# Nanobody variants against Salmonella exodeoxyribonuclease VIII

The target is exodeoxyribonuclease VIII from Salmonella enterica, possibly a single domain of it. The site spans helices, a short strand and nearby loops.

Target sequence: MDTEKTKSLDTGTAFHCRVLEPEEFSKRFIIAPEFNRRTSAGKEEEKTFLEECARTGITVLTAEEGRKIEFMYQSVMALTECIAGEVDQ

Starting nanobody: EVQLVESGGGLVQPGRSLTLSCAASGSDFERLAMGWYRQAPGKQRELVAAIQLSFIKYADSVKGRFTISRDNAKNSIYLQMNSLRPEDTALYYCARLVNITINEAYWGQGTQVTVSS

A model of the two together, with the target as the first chain:
Amino acid sequence: MDTEKTKSLDTGTAFHCRVLEPEEFSKRFIIAPEFNRRTSAGKEEEKTFLEECARTGITVLTAEEGRKIEFMYQSVMALTECIAGEVDQ
Amino acid sequence: EVQLVESGGGLVQPGRSLTLSCAASGSDFERLAMGWYRQAPGKQRELVAAIQLSFIKYADSVKGRFTISRDNAKNSIYLQMNSLRPEDTALYYCARLVNITINEAYWGQGTQVTVSS
Repeated sequence: MDTEKTKSLDTGTAFHCRVLEPEEFSKRFIIAPEFNRRTSAGKEEEKTFLEECARTGITVLTAEEGRKIEFMYQSVMALTECIAGEVDQ
Repeated sequence: EVQLVESGGGLVQPGRSLTLSCAASGSDFERLAMGWYRQAPGKQRELVAAIQLSFIKYADSVKGRFTISRDNAKNSIYLQMNSLRPEDTALYYCARLVNITINEAYWGQGTQVTVSS
């Protein structure tokens, strides 16, 4: 059962939260580490991780989604720094 | 405001053990990524250990000697440091990480660990 649509729907919400409410981001979302799905140990790690997330109700972002959010976040921060940084700190 | 209260630092002889504790204020502790960083004089701050849910990560330099644990009922994490060496001397920071995979954190004041005869 694929959940790709569910993952896509959460990215925009997670990005807004990352930018506007960083303390809420750390409470509501978890960016999964990269799991080595080519090994039994890595597959087991991923399974355990997802089961814990389901139990606690935290929203899971894949490592790829996390990288996209951080790239967008850093782009916003770089633009903001450029606009606000006419007088260098 | 997030508050982190570290304790357990001190002066110990090489080969001995210490346990660091960190209590975090606030709700939702069970979901948080928590960890320990350390910074020795003249070095960059480095991650020592981190825990989020059932996922645990250690620096290679401490693997097998240090153990991180979490007690959700006490909103606390612990770092058991065994077989301490002089090179473990550093200021140890309790940290609340944005995520175990992101090197961005809210740090406490730090607690000094000194390993010396």

Structures and outcomes alike are computed rather than measured, with each effect on binding judged from a predicted interface. Numbering runs sequentially along each chain rather than following an antibody scheme. Each variant is compared with its parent, the best design so far.

## E30->I and I102->H

Does binding survive E30->I and I102->H intact? No, it is predicted to weaken. In the parent, E30 in CDR1 forms a salt bridge with target R55, and I102 in CDR3 rests against target I31 and E70. The variant cannot be placed reliably, so neither swap can be singled out. Both are dropped.

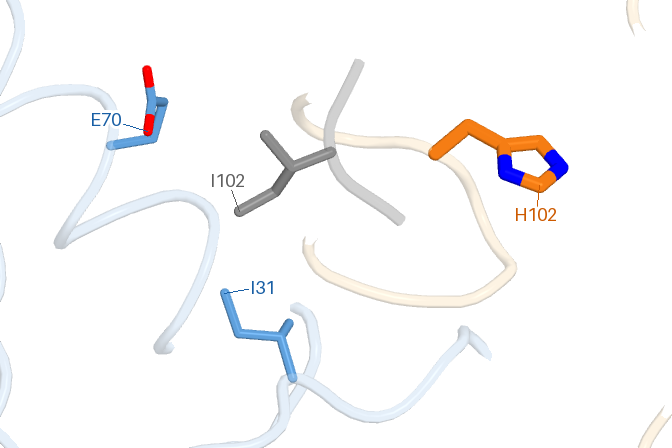
I102->H near target I31 and E70, with the old side chain gray, the new one orange and target residues blue. Each close-up shows one of several predicted models, with close polar atoms joined by dashes; a bond that most other predictions lack is treated as absent in the text.

## E30->Q

What effect does E30->Q have? A neutral one: predicted binding is about the same, and the parent stays. Glutamine gives up contacts with target R55 and T56, but also removes a negative charge near target E52. Lost attraction and relieved repulsion may cancel.

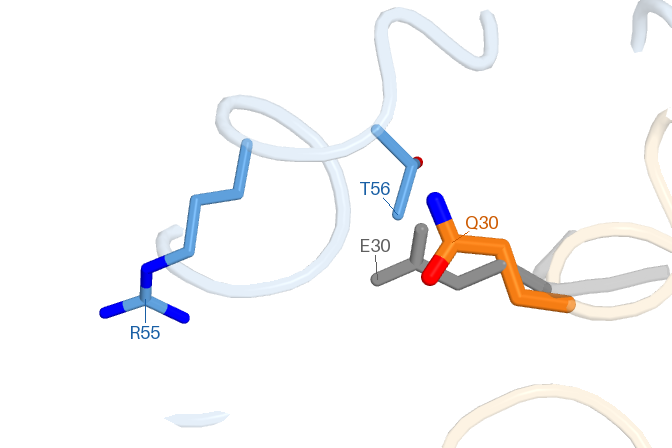
E30->Q beside target R55 and T56.

## L53->P

Does L53->P improve or worsen binding? It worsens predicted binding and is discarded. This CDR2 leucine lies against target I30, E52 and C53, whereas the variant has no dependable placement. Proline probably sacrifices that packing and may distort the loop.

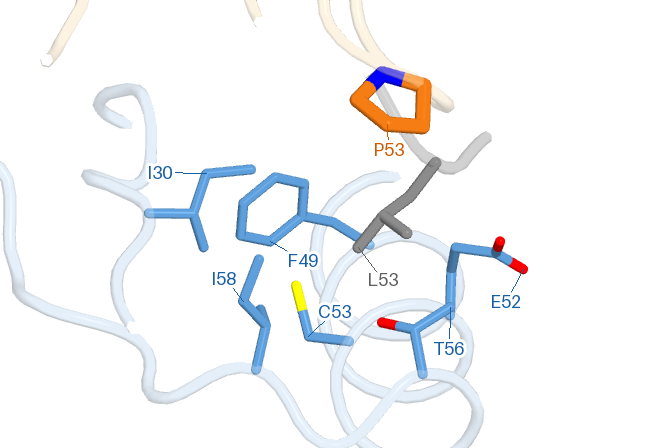
L53->P among target I30, F49, E52 and C53.

## S54->V and V98->I

Do S54->V and V98->I tighten or loosen the modelled complex? They tighten it, and this variant becomes the parent. In CDR2, valine settles against target E52, which serine only grazes. In CDR3, isoleucine keeps the contact with target F25 and also reaches target R18 and P22. Both swaps add nonpolar surface, and either could account for the gain.

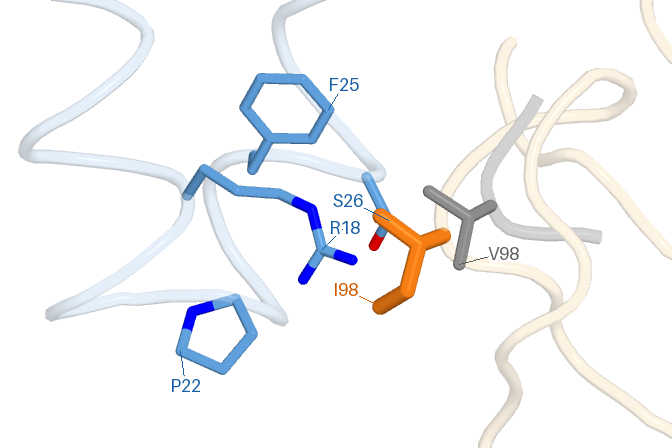
V98->I with target R18, P22, F25 and S26.

## N99->Q

Is the N99->Q variant a stronger or weaker binder than its parent? A stronger one, by prediction, so the swap is kept. Both amide residues touch target I30 and I31 and hydrogen-bond to the backbone of target F29 and I31. Glutamine, one carbon longer, also reaches target F25, which plausibly outweighs the contacts lost elsewhere.

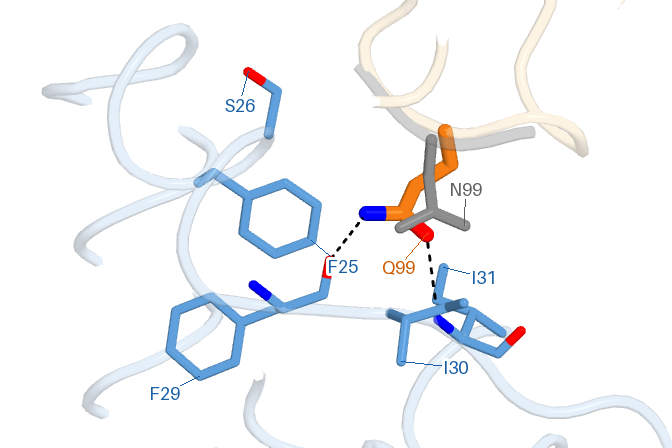
N99->Q with target F25, F29, I30 and I31.

## Q52->V

Does binding come through Q52->V intact? No, it weakens in the model, and glutamine stays. Either residue touches target I30, but nearby binder V54 loses target F49, and binder F55 exchanges target I30 and P33 for E45. The branched valine may shift how CDR2 sits.

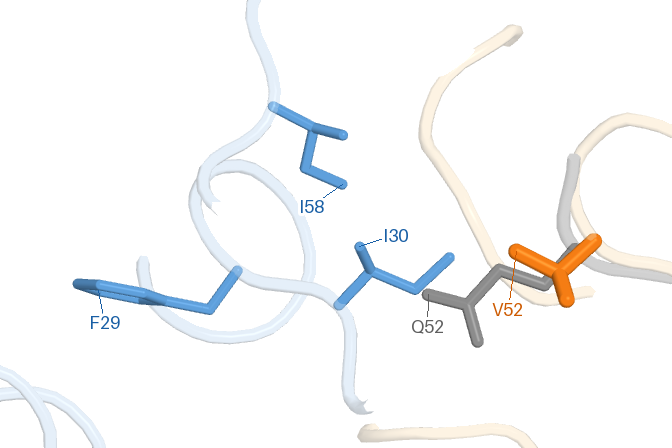
Q52->V near target F29, I30 and I58.

## F55->L

How does F55->L affect binding? Favourably: predicted binding improves, and leucine is carried forward. Like phenylalanine, it contacts target I30, P33 and F49, while binder L53 gains contact with target C53. The smaller side chain may let CDR2 seat more closely.

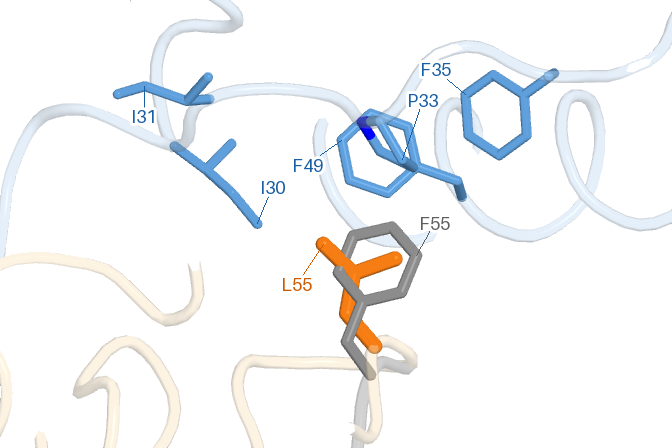
F55->L among target I30, P33 and F49.

## Y106->R

Does Y106->R help or harm binding? Neither; it looks neutral in the model, so tyrosine stays. Arginine replaces this CDR3 residue's packing against target E23 with a salt bridge. Pairing charges means stripping water from them, which may offset the benefit.

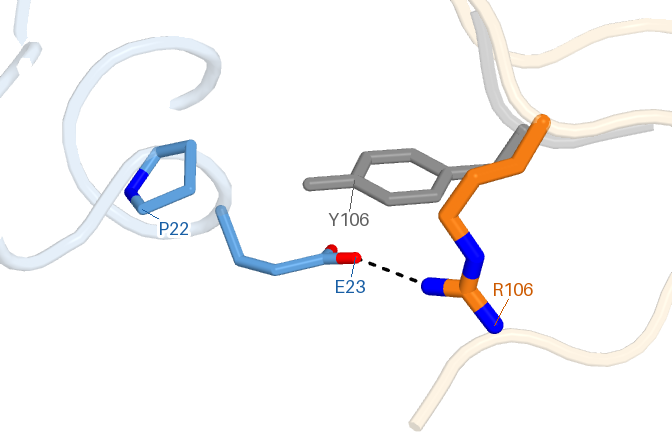
Y106->R beside target P22 and E23.

## Q99->W and T101->M

Do Q99->W and T101->M tighten or loosen the modelled complex? They loosen it greatly and are dropped. Tryptophan touches target F25, I31 and E70 but loses the hydrogen bonds to the backbone of target F29 and I31. Methionine loses threonine's faint contact with target I31. The missing hydrogen bonds are the likelier cause, though neither swap is isolated.

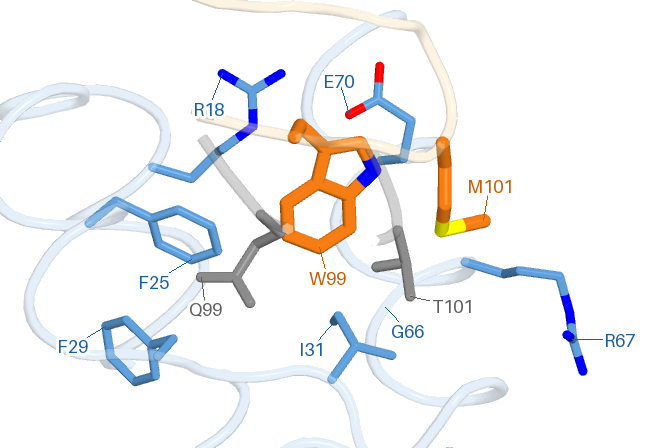
Q99->W and T101->M with target F25, F29, I31 and E70.

## Y106->F

Does Y106->F make a stronger binder or a weaker one? Neither; it is predicted to bind equivalently, and the parent stands. Both rings lie against target E23, suggesting that tyrosine's hydroxyl adds little.

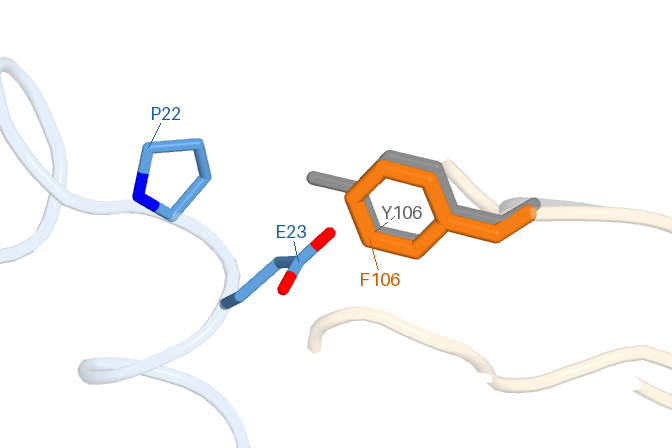
Y106->F beside target P22 and E23.

## R31->A

Does binding withstand R31->A? No, it is predicted to weaken, so arginine remains. This CDR1 residue leans on target T56 and hydrogen-bonds to its backbone. Alanine seems too short to substitute, only brushing target S26 and I58.

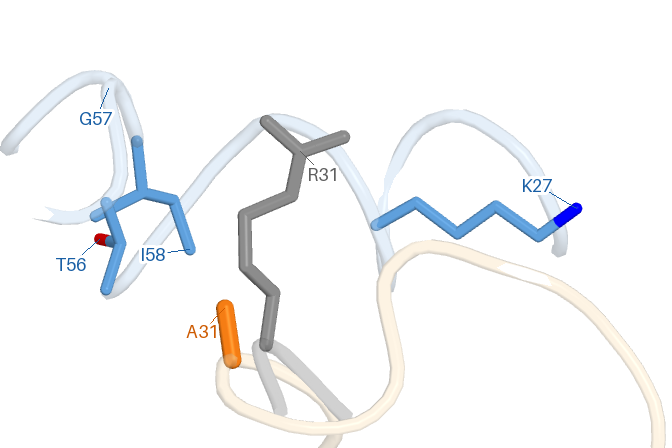
R31->A near target K27, T56, G57 and I58.

## S27->M

What does S27->M do to binding? Essentially nothing, by prediction, and it is not kept. Serine in CDR1 skims target K27, and methionine finds no lasting partner, as might be expected at the rim of an interface.

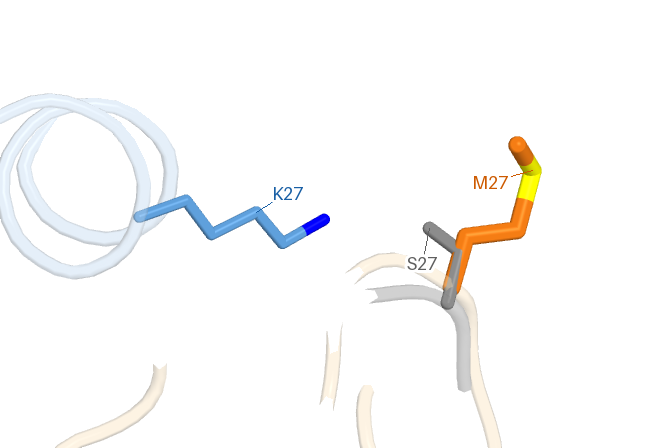
Binder S27->M beside target K27.

## I98->G

Does I98->G improve or worsen binding? It sharply worsens predicted binding and is rejected. Isoleucine fits against target R18, P22 and F25, while the glycine variant has no trustworthy bound arrangement. Removing the side chain probably leaves a gap and makes CDR3 floppier.

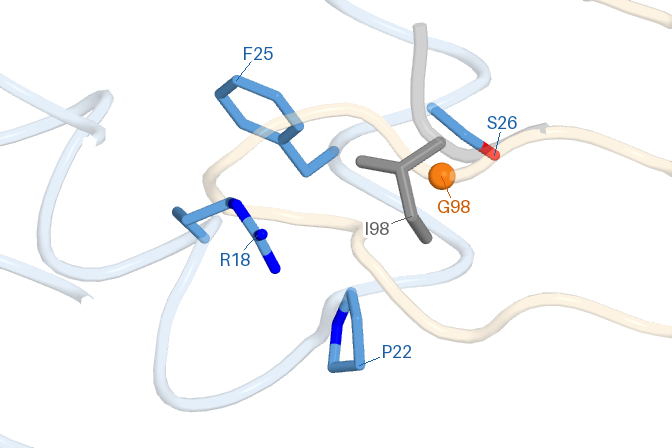
I98->G laid onto the parent's pose, with target R18, P22 and F25.

## T101->L

Does T101->L tighten or loosen the modelled complex? Neither, so threonine stays. Leucine turns a glancing contact with target I31 into packing against target I31 and P33. The contacts do not explain why this brings no gain.

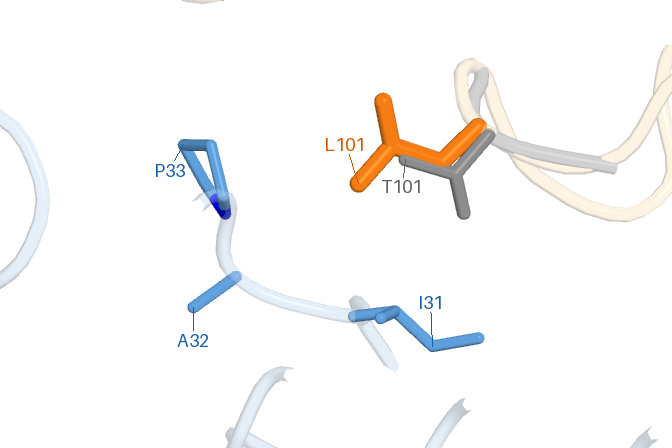
T101->L with target I31, A32 and P33.

## E30->W

Is the E30->W variant stronger or weaker than the parent? Neither; its computed binding is similar, and the parent is retained. Tryptophan gives up both attraction to target R55 and repulsion from target E52, lying instead against target T56 and I58. Other contacts come and go, including a lost hydrogen bond from binder R31, and the changes apparently balance.

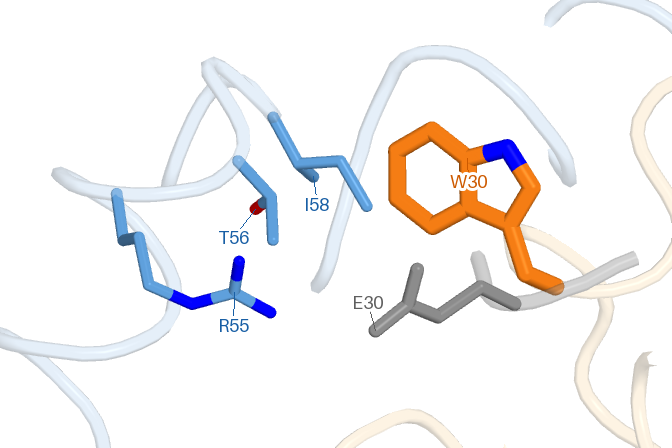
E30->W near target R55, T56 and I58.

## E30->T and L97->Y

Does binding survive E30->T and L97->Y intact? No, it is predicted to weaken severely, and both are dropped. Threonine loses the salt bridge to target R55. Tyrosine in CDR3, like leucine, hardly meets target S26, but neighbouring binder R96 loses its hydrogen bond to the backbone of target E23. Since binder position 30 tolerates glutamine and tryptophan, suspicion falls on the ring at 97, without proof.

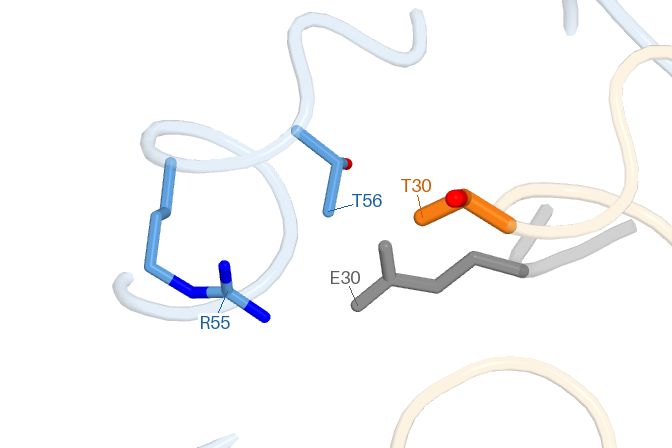
E30->T beside target R55 and T56.

## R31->L and L97->W

What is the effect of R31->L and L97->W? Strongly unfavourable: predicted binding suffers badly, and neither is kept. Leucine touches target K27 and T56 but lacks arginine's hydrogen bond to the T56 backbone. Tryptophan makes no consistent target contact, and binder R96 loses its hydrogen bonds to target E23 and S26. Bulk at 97 may again disturb its neighbour, although the swap at 31 could share the blame.

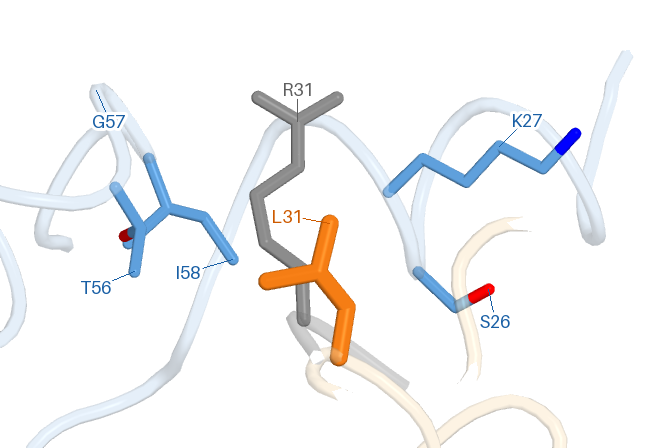
R31->L near target S26, K27 and T56.

## S27->Q

Does S27->Q improve or worsen binding to the target? Neither; the prediction is neutral, and serine stays. Both residues only graze target K27, and binder L32 loses its contact with that lysine at no evident cost.

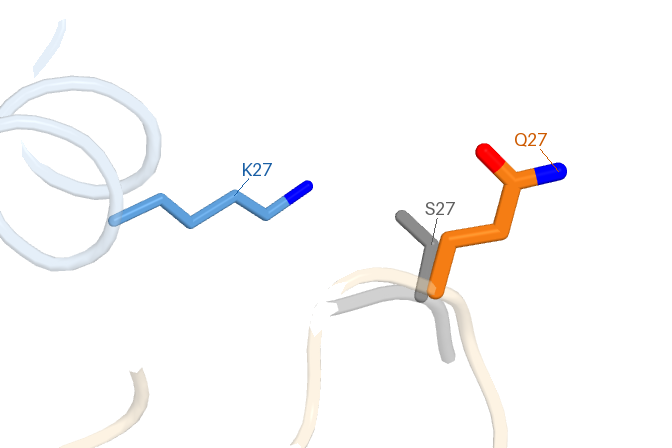
Binder S27->Q beside target K27.

## The best design and what the target wants

The best design carries S54->V, F55->L, V98->I and N99->Q. Its predicted binding is far better than the starting nanobody's, and its interface is modelled with moderate confidence.

Final sequence: EVQLVESGGGLVQPGRSLTLSCAASGSDFERLAMGWYRQAPGKQRELVAAIQLVLIKYADSVKGRFTISRDNAKNSIYLQMNSLRPEDTALYYCARLIQITINEAYWGQGTQVTVSS

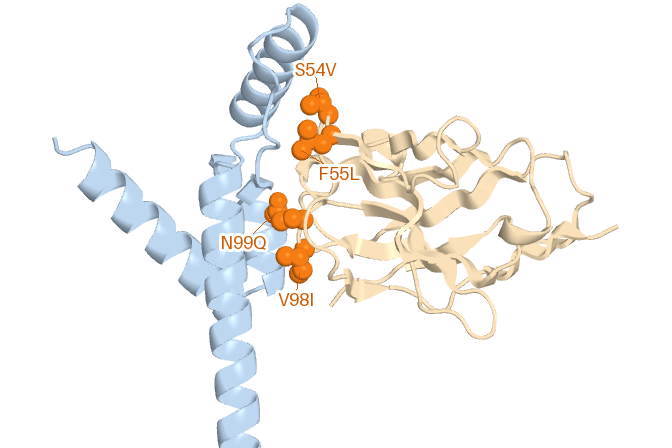
The final complex, with the target pale blue, the binder pale orange and side chains that differ from the start as orange spheres.

The predictions favour a binder that covers the target's nonpolar patches while hydrogen-bonding to its strand. In CDR3, that means isoleucine at 98 against target P22 and F25, and glutamine at 99 bonding to the backbone of target F29 and I31. In CDR2, it means glutamine rather than valine at 52, followed by leucine, valine and leucine across target I30, P33, F49 and C53.

Around this core, the predictions favour arginine at binder position 31, bonding to target T56. Binder R96 and E104 form salt bridges with target E23 and R18, respectively, though neither is varied. Binder positions 27, 30, 101 and 106 tolerate the single swaps tried, without benefit. The models argue against proline at 53, glycine at 98 and alanine at 31 and, less certainly because they appear only in paired swaps, against large aromatic residues at 97 or 99 and histidine at 102.